# Nanobody mutations against a bacterial ribonuclease H-like protein

The target is a bacterial 14.7 kDa ribonuclease H-like protein: MTLTIHIDGAARGNPGPAAFAAVFLQDGQLLLEEKQFVGKTTNNVAEYLALLHALRRAAQMGARRLHIFSDSELLVRQMTGVYQVRDPKLRQLYEQAQELVRQFEEVRLTHVPRKQNRQADKLCNQALDEAERLGLTDHHPS

The starting binder is a nanobody, numbered sequentially along its chain: QVQLVESGGGLVQVGGSLRLSCVVSGSLFNVLEVGWYRQAPGKRREMVADIDDDGDTKYAGSVKGRFTISRDNAKKTSYLQMNNVKPEDTGVYYCRLGGVNLYWGQGTQVTVSS

This is the structural model for those sequences.
């Protein structure tokens, strides 16, 4: 089983309210869309949380080969070994992601422009809008 | 897979002290905020204290100056030090990792008696 996955992570502020999304396709057909508000964090952490979620979910679905698209150049270059991961927080996420990647027969990670990642971006914004409407982005009641 | 386990609850006398612990499995602990919440019977769950991944803290007004939240990233553990406890501090104490709809523990009971 081979899956195509589009991921996105976003924060409103850096740090700020953050969410991730993943869109799973097989042979061009939509299988699953997921989004999750995660609380306060940075853009780069949210992007790694999206990747970790996608890898874990794909394993649960029985996938053996993945092609993952991300509009985060930093994430893609770090995961493919082009950039060194110096931030200790990102390094812990990076190491988890690499461990999960080894459980698949093949994982390809490709950077795409944001305009080619619109559904994942839309899902992130929906999760953030919903969290704001429900008052979850201000969880410090007086 | 993330699991949160609270411990350290029990019976404490008015004016006494108690330390709660929340142990988190997995490595997401270091990149997310941790919160402590409490719920008395028949009442809403309320925020007690928060600590972000950089160590910045916030407290409910009712506990400020009496309670201290901390975190040990090496042990993936948050602590809530409860000093000078009052009867109104009685309730089930829950820890939370990340946003309020993300990860919760099962809670630990604190009972303040005279």
């Amino acid at each position: 089983m081979t899956l195509t996955i589009h991921i996105d992570g976003a924060a409103r502020g850096n740090p700020g309210p953050a969410a991730f999304a993943a869109v799973f396709l097989q042979d061009g057909q939509l299988l699953l869309e997921e989004k999750q508000f995660v609380g306060k964090t940075t853009n780069n952490v949210a992007e790694y949380l999206a990747l970790l979620h996608a890898l874990r979910r794909a394993a649960q679905m029985g996938a053996r080969r993945l092609h993952i698209f991300s509009d985060s150049e930093l994430l893609v270059r770090q995961m493919t070994g082009v950039y060194q991961v110096r931030d200790p927080k990102l390094r812990q996420l990076y190491e988890q992601a690499q461990e999960l990647v080894r459980q698949f027969e093949e994982v390809r990670l490709t950077h795409v422009p944001r305009k080619q990642n619109r559904q994942a971006d839309k899902l992130c914004n929906q999760a953030l809008d919903e969290a704001e409407r429900l008052g979850l982005t201000d969880h410090h009641p007086s | 897979q993330v699991q949160l386990v609270e411990s350290g609850g029990g019976l404490v006398q008015v004016g006494g002290s108690l330390r709660l612990s929340c142990v988190v499995s997995g490595s997401l602990f270091n990149v997310l905020e941790v919160g402590w919440y409490r719920q008395a019977p028949g009442k809403r769950r309320e925020m007690v204290a928060d600590i972000d991944d950089d160590g910045d803290t916030k407290y409910a007004g009712s506990v400020k100056g009496r309670f201290t939240i901390s975190r040990d990233n090496a042990k993936k553990t948050s602590y809530l030090q409860m000093n000078n406890v009052k009867p109104e501090d009685t309730g089930v104490y829950y820890c939370r990792l990340g946003g309020v709809n993300l990860y919760w523990g099962q809670g630990t009971q604190v009972t303040v008696s005279s």

All structures and binding effects here are computed predictions, not measurements, and could be mistaken.

## Positions across the three CDRs

Round 1 introduces V100L in the binder's CDR3. The starting design, the first running best, has no reliable pose, so V100 has no assignable contacts. In the prediction, V100L seems to hurt binding. The variant also lacks a dependable pose, leaving the result unexplained, and is set aside.

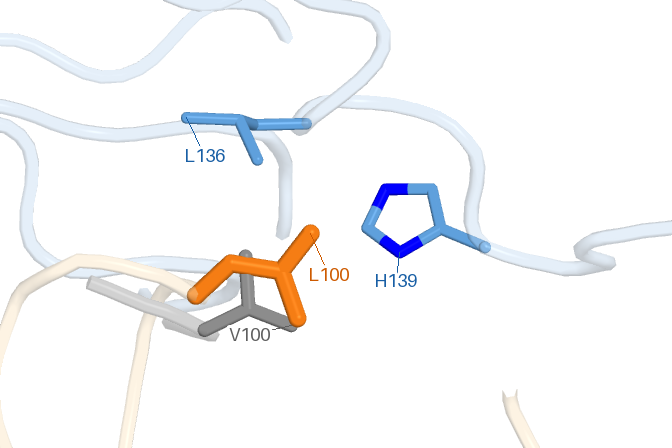
V100L near target L136 and H139, with the old side chain gray, the new one orange and target residues blue. These views use one predicted model apiece and draw its polar contacts as dashes; the text follows the consensus of the predictions, so the two can differ.

Round 2 combines E33G in CDR1 with D53T in CDR2, removing two acidic side chains whose partners are unknown. Following these mutations, the complex shows impaired predicted binding. The pose remains uncertain and the two effects cannot be separated. Neither mutation is kept.

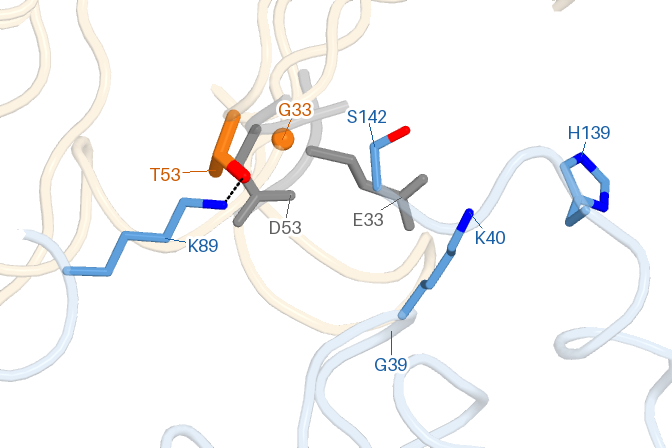
E33G and D53T with target G39, K40, K89, H139 and S142.

Round 3 makes S27Y in CDR1, again at a residue with no assignable contacts. The variant is predicted to bind more strongly than the running best. A defined pose emerges, with Y27 lying against the target's helical residues L52, R56, L93 and Q96 and hydrogen bonding to R56. A large ring with a polar tip plausibly anchors the loop on this mixed surface as serine cannot. S27Y is carried forward.

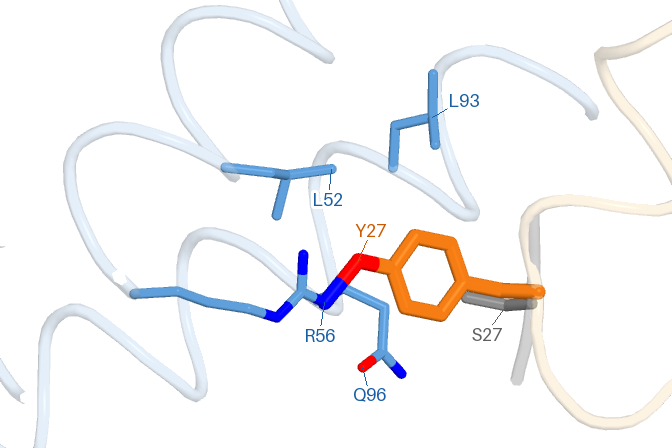
S27Y with target L52, R56, L93 and Q96.

## The target's strands and neighboring helices

Round 4 pairs D53Q in CDR2 with L102Y in CDR3. D53 rests against target K89, forming a salt bridge and a backbone hydrogen bond, while L102 contacts target Q36 and V38. The variant is predicted to bind far more avidly than the running best.

Q53 now hydrogen bonds to the backbone of target K40, and Y102 adds target F20 to the leucine's partners. Binder Y27 leaves target L93, binder N30 stops packing against target Q92, and binder D54 loses its salt bridge to K89. Better engagement of the strands may outweigh these losses, though this round cannot divide the credit. Both mutations are kept.

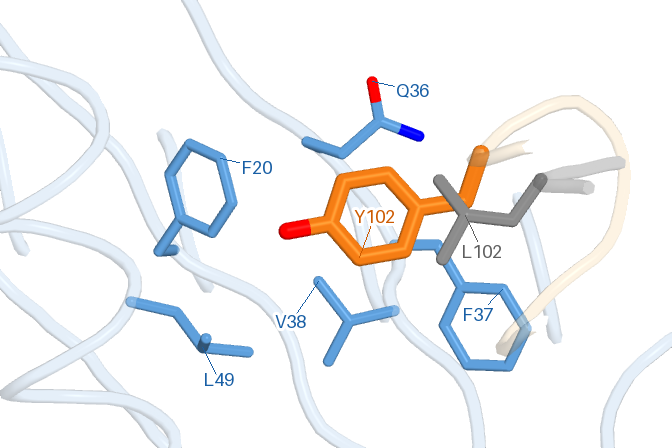
L102Y with target F20, Q36, F37, V38 and L49.

Round 5 combines L28S in CDR1 with N101Y in CDR3. L28 sits against target L49, and N101 only grazes target Q36. With both mutations, the binder is predicted to bind much less readily, and no reliable pose remains. Lost hydrophobic contact or added bulk beside the strand could each be responsible. The pair is discarded.

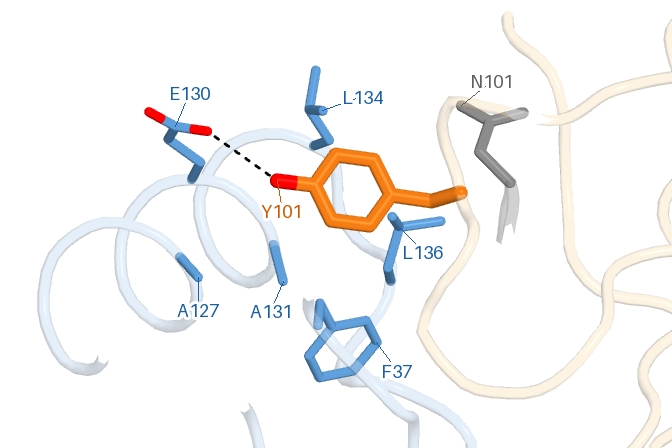
N101Y with target F37, A127, E130, A131, L134 and L136.

Round 6 tests L28E, placing an acid where leucine contacts target L49. In the model, this seems to help binding. E28 retains L49, reaches target L52, forms a salt bridge with R56 and hydrogen bonds to Q96. Glutamate probably suits the site because its methylene groups cover the leucines while its carboxylate reaches the polar rim.

Nearby, binder Y27 trades target L52 for Q92 and gains a backbone hydrogen bond to Q96, and binder N30 gains one to target K89. Binder E33 and D52 lose their bonds to target K40. L28E joins the running best.

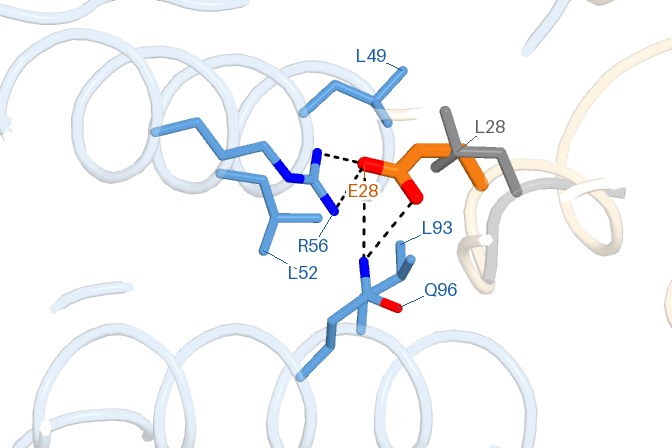
L28E with target L49, L52, R56, L93 and Q96.

## CDR3 and CDR1 positions 28 and 32

Round 7 makes V100Y, at a valine that now contacts L136 in a target loop. Following V100Y, the complex shows improved predicted binding. Y100 keeps the same partner, and binder K58 in CDR2 gains a hydrogen bond to target H139. The broad ring may cover L136 better. Size alone is a doubtful explanation, since leucine was unfavorable here, albeit in the starting design. V100Y is retained.

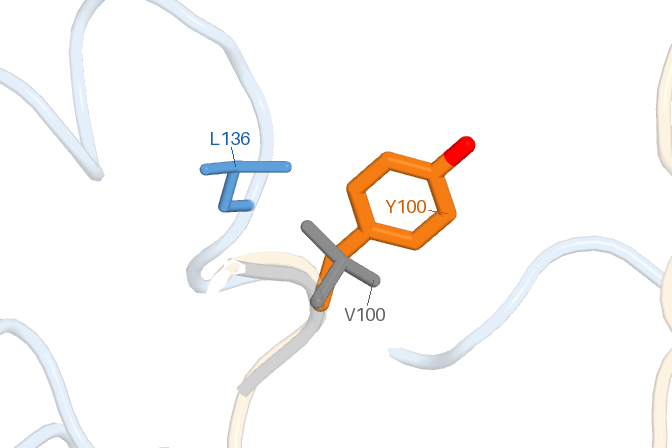
V100Y with target L136.

Round 8 introduces L32H in CDR1, where leucine only brushes target V38, T41 and L49. The modelled variant appears to bind far less strongly than the running best, and it has no dependable pose. Such light contacts hardly explain the loss. The leucine may shape its loop or fill a space unsuited to a polar ring, and it stays.

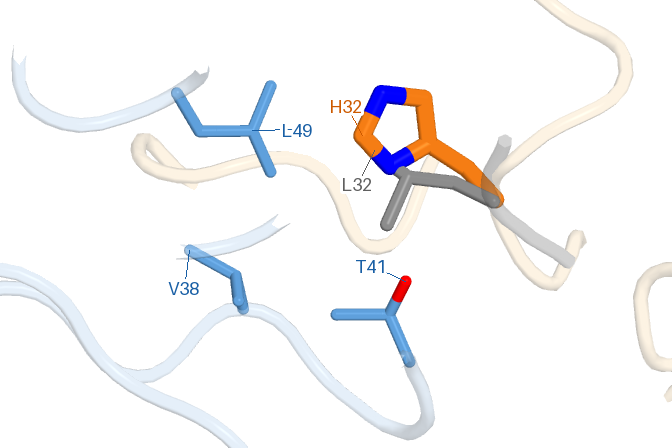
L32H with target V38, T41 and L49.

Round 9 makes Y102L, restoring the original residue where tyrosine lies against target F20, Q36 and V38. The variant is expected to bind less avidly than the running best. Leucine reaches the same residues, but two hydrogen bonds disappear: binder V31's backbone to target T41, and binder K58 to target H139. The ring may fill this patch more fully and steady the whole pose. This isolates a benefit for Y102, which is kept.

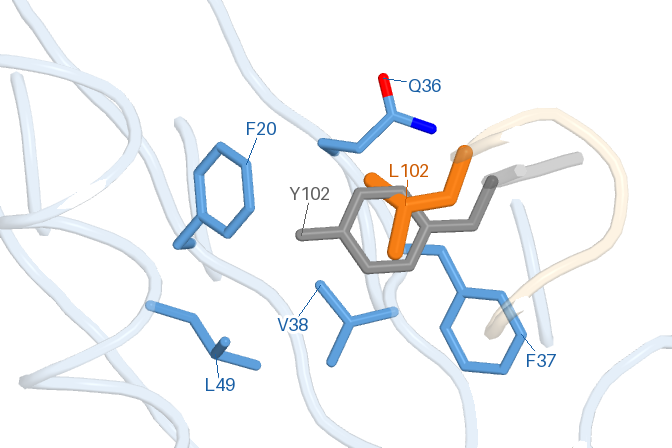
Y102L with target F20, Q36, F37, V38 and L49.

Round 10 tests G99L in CDR3, at a glycine whose backbone hydrogen bonds to that of target V38. With G99L, the binder is predicted to bind much less readily. L99 contacts target F37 and binder L32 settles against V38, but the backbone pairing is gone. So are the V31–T41, K58–H139 and E28–Q96 hydrogen bonds (binder residue first, here and below). Glycine probably permits a close approach to the strand that a bulky side chain obstructs. G99 remains.

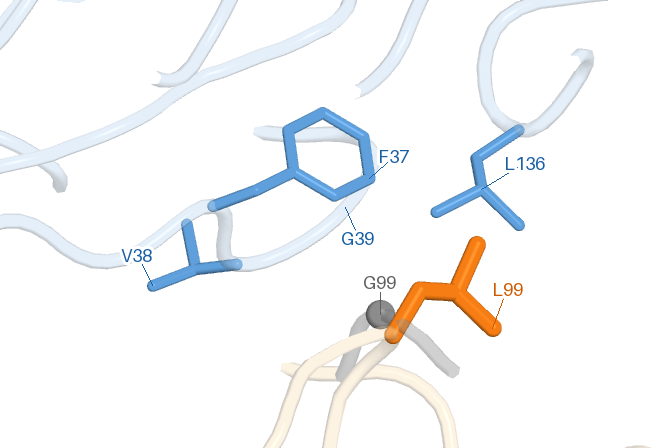
G99L with target F37, V38, G39 and L136.

Round 11 makes N101Q, lengthening a residue whose backbone now hydrogen bonds to target Q36. In the prediction, this seems to hurt binding severely. Q101 merely skims target Q36 and L136, without that bond. Although binder L32 gains contact with target L49, binder Y102 leaves target V38 and V31–T41 is lost. One extra methylene may disturb CDR3's fit along the strand, a reading compatible with the earlier pair containing N101Y. N101 is kept.

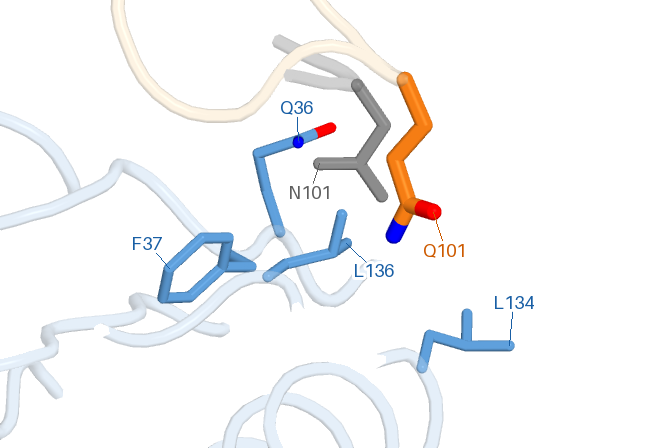
N101Q with target Q36, F37, L134 and L136.

## CDR1 between the helices and strands

Round 12 makes the reversion E28L. The glutamate contacts target L49, forms a salt bridge with R56 and hydrogen bonds to Q96. Following E28L, the complex shows impaired predicted binding. Leucine keeps only L49, and the Y27–Q96, N30–Q92 and K58–H139 hydrogen bonds vanish. Binder Y27 regains target L52, and binder E33 and D52 return to target K40, apparently without compensating. The result supports a role for the carboxylate, and E28 stays.

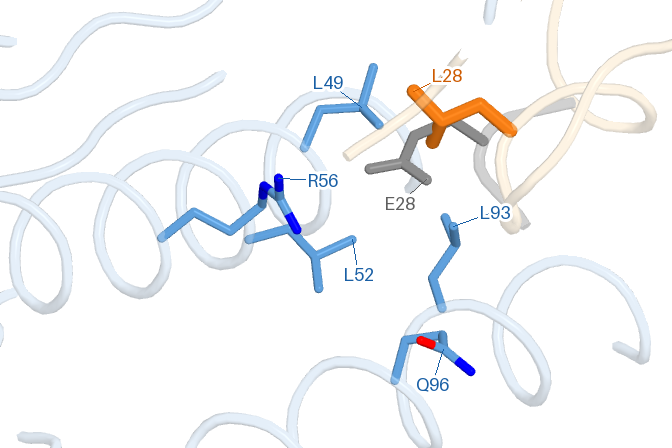
E28L with target L49, L52, R56, L93 and Q96.

Round 13 tests L32N, again replacing the leucine that lightly touches target V38, T41 and L49. The variant is predicted to bind far less strongly than the running best, with no reliable pose. Two polar residues of different shapes thus behave alike, suggesting a need for a hydrophobic side chain. L32 is retained.

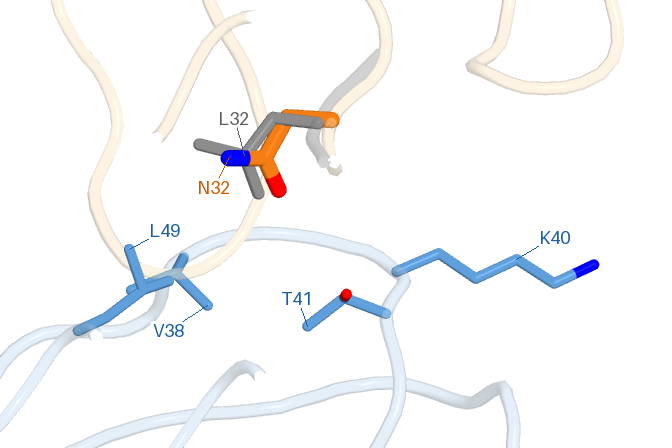
L32N laid onto the earlier design's pose, with target V38, K40, T41 and L49.

Round 14 makes E33D, shortening an acid that has only marginal contact with target G39 and K40. The variant is expected to bind less avidly than the running best. D33 has no persistent partner, and V31–T41 and K58–H139 are lost, while binder Q1 gains contact with target Q60. Glutamate's reach toward K40 may matter, but contacts this faint offer little explanation. E33 stays.

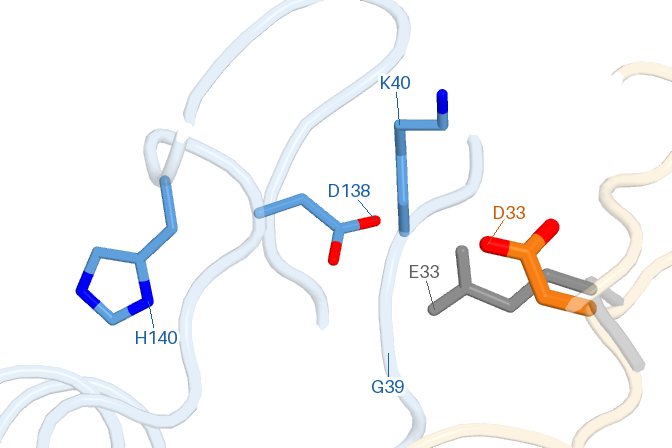
E33D with target G39, K40, D138 and H140.

Round 15 introduces Y27T. The tyrosine lies against target Q92 and Q96, with a backbone hydrogen bond to Q96. With Y27T, the binder is predicted to bind much less readily. Threonine only grazes target L52, L93 and Q96, and E28–Q96 and V31–T41 disappear. Binder Y100 moves from target L136 to Q36 and V38, and binder D54 regains its salt bridge to target K89. Losing the ring seems to shift the whole binder, and the mutation is dropped.

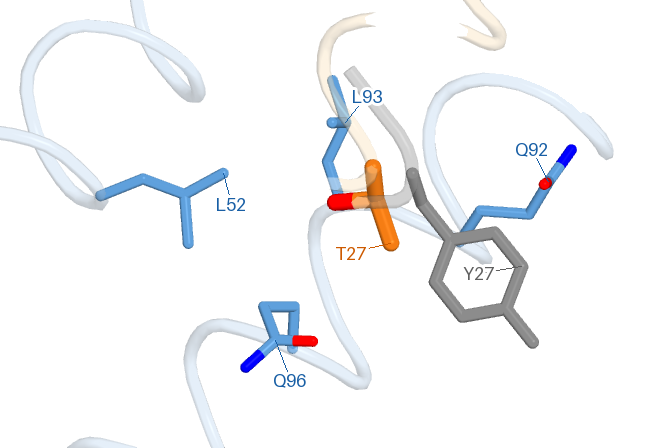
Y27T with target L52, Q92, L93 and Q96.

Round 16 places Y27D at the same tyrosine over target Q92 and Q96. In the model, this seems to hurt binding greatly. Aspartate preserves the contact and backbone bond with Q96 but loses Q92, along with E28–Q96, V31–T41 and K58–H139. The backbone bond alone appears insufficient: like serine and threonine, aspartate lacks the ring's broad surface. Y27 is kept.

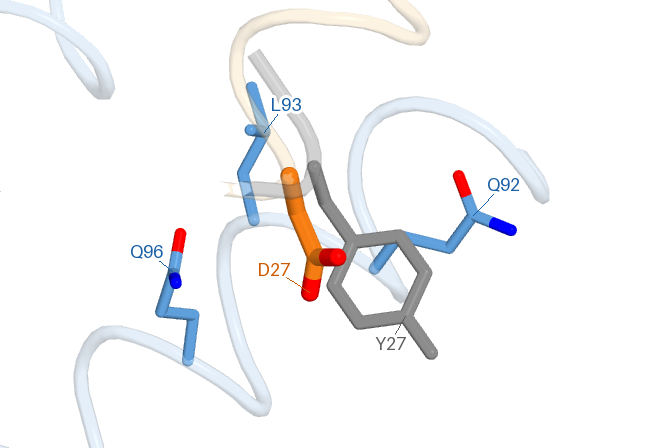
Y27D with target Q92, L93 and Q96.

## What the target asks of a binder

The best design overall comes from round 7 and carries S27Y, L28E, D53Q, V100Y and L102Y. It has a confidently modelled interface and is predicted to bind far better than the start.

Its sequence is: QVQLVESGGGLVQVGGSLRLSCVVSGYEFNVLEVGWYRQAPGKRREMVADIDQDGDTKYAGSVKGRFTISRDNAKKTSYLQMNNVKPEDTGVYYCRLGGYNYYWGQGTQVTVSS

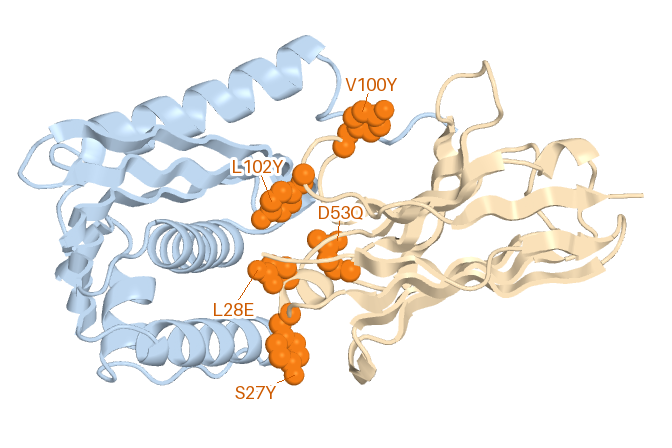
The final complex, with the target pale blue, the binder pale orange and side chains that differ from the start as orange spheres.

On the target's helices, the predictions favor a large aromatic residue at binder position 27, covering Q92 and Q96, and glutamate at 28, spanning L49, R56 and Q96. Binder N30 hydrogen bonds to target K89 and Q92, while binder V31 nestles against V45, K89 and L93 and bonds through its backbone to T41. Neither is mutated here.

Along the target's strands, they favor glycine at binder position 99 and asparagine at 101, whose backbones bond to V38 and Q36. Tyrosines flank these bonds, Y100 on target L136 and Y102 on target F20, Q36 and V38. In CDR2, Q53 bonds to target K40 and K89, and K58 to target H139, although neither residue's contribution is isolated.

The predictions disfavor small polar residues at binder position 27, polar replacements for L32, a shorter acid at 33, added bulk at 99 or 101, and a return to leucine at 28 or 102.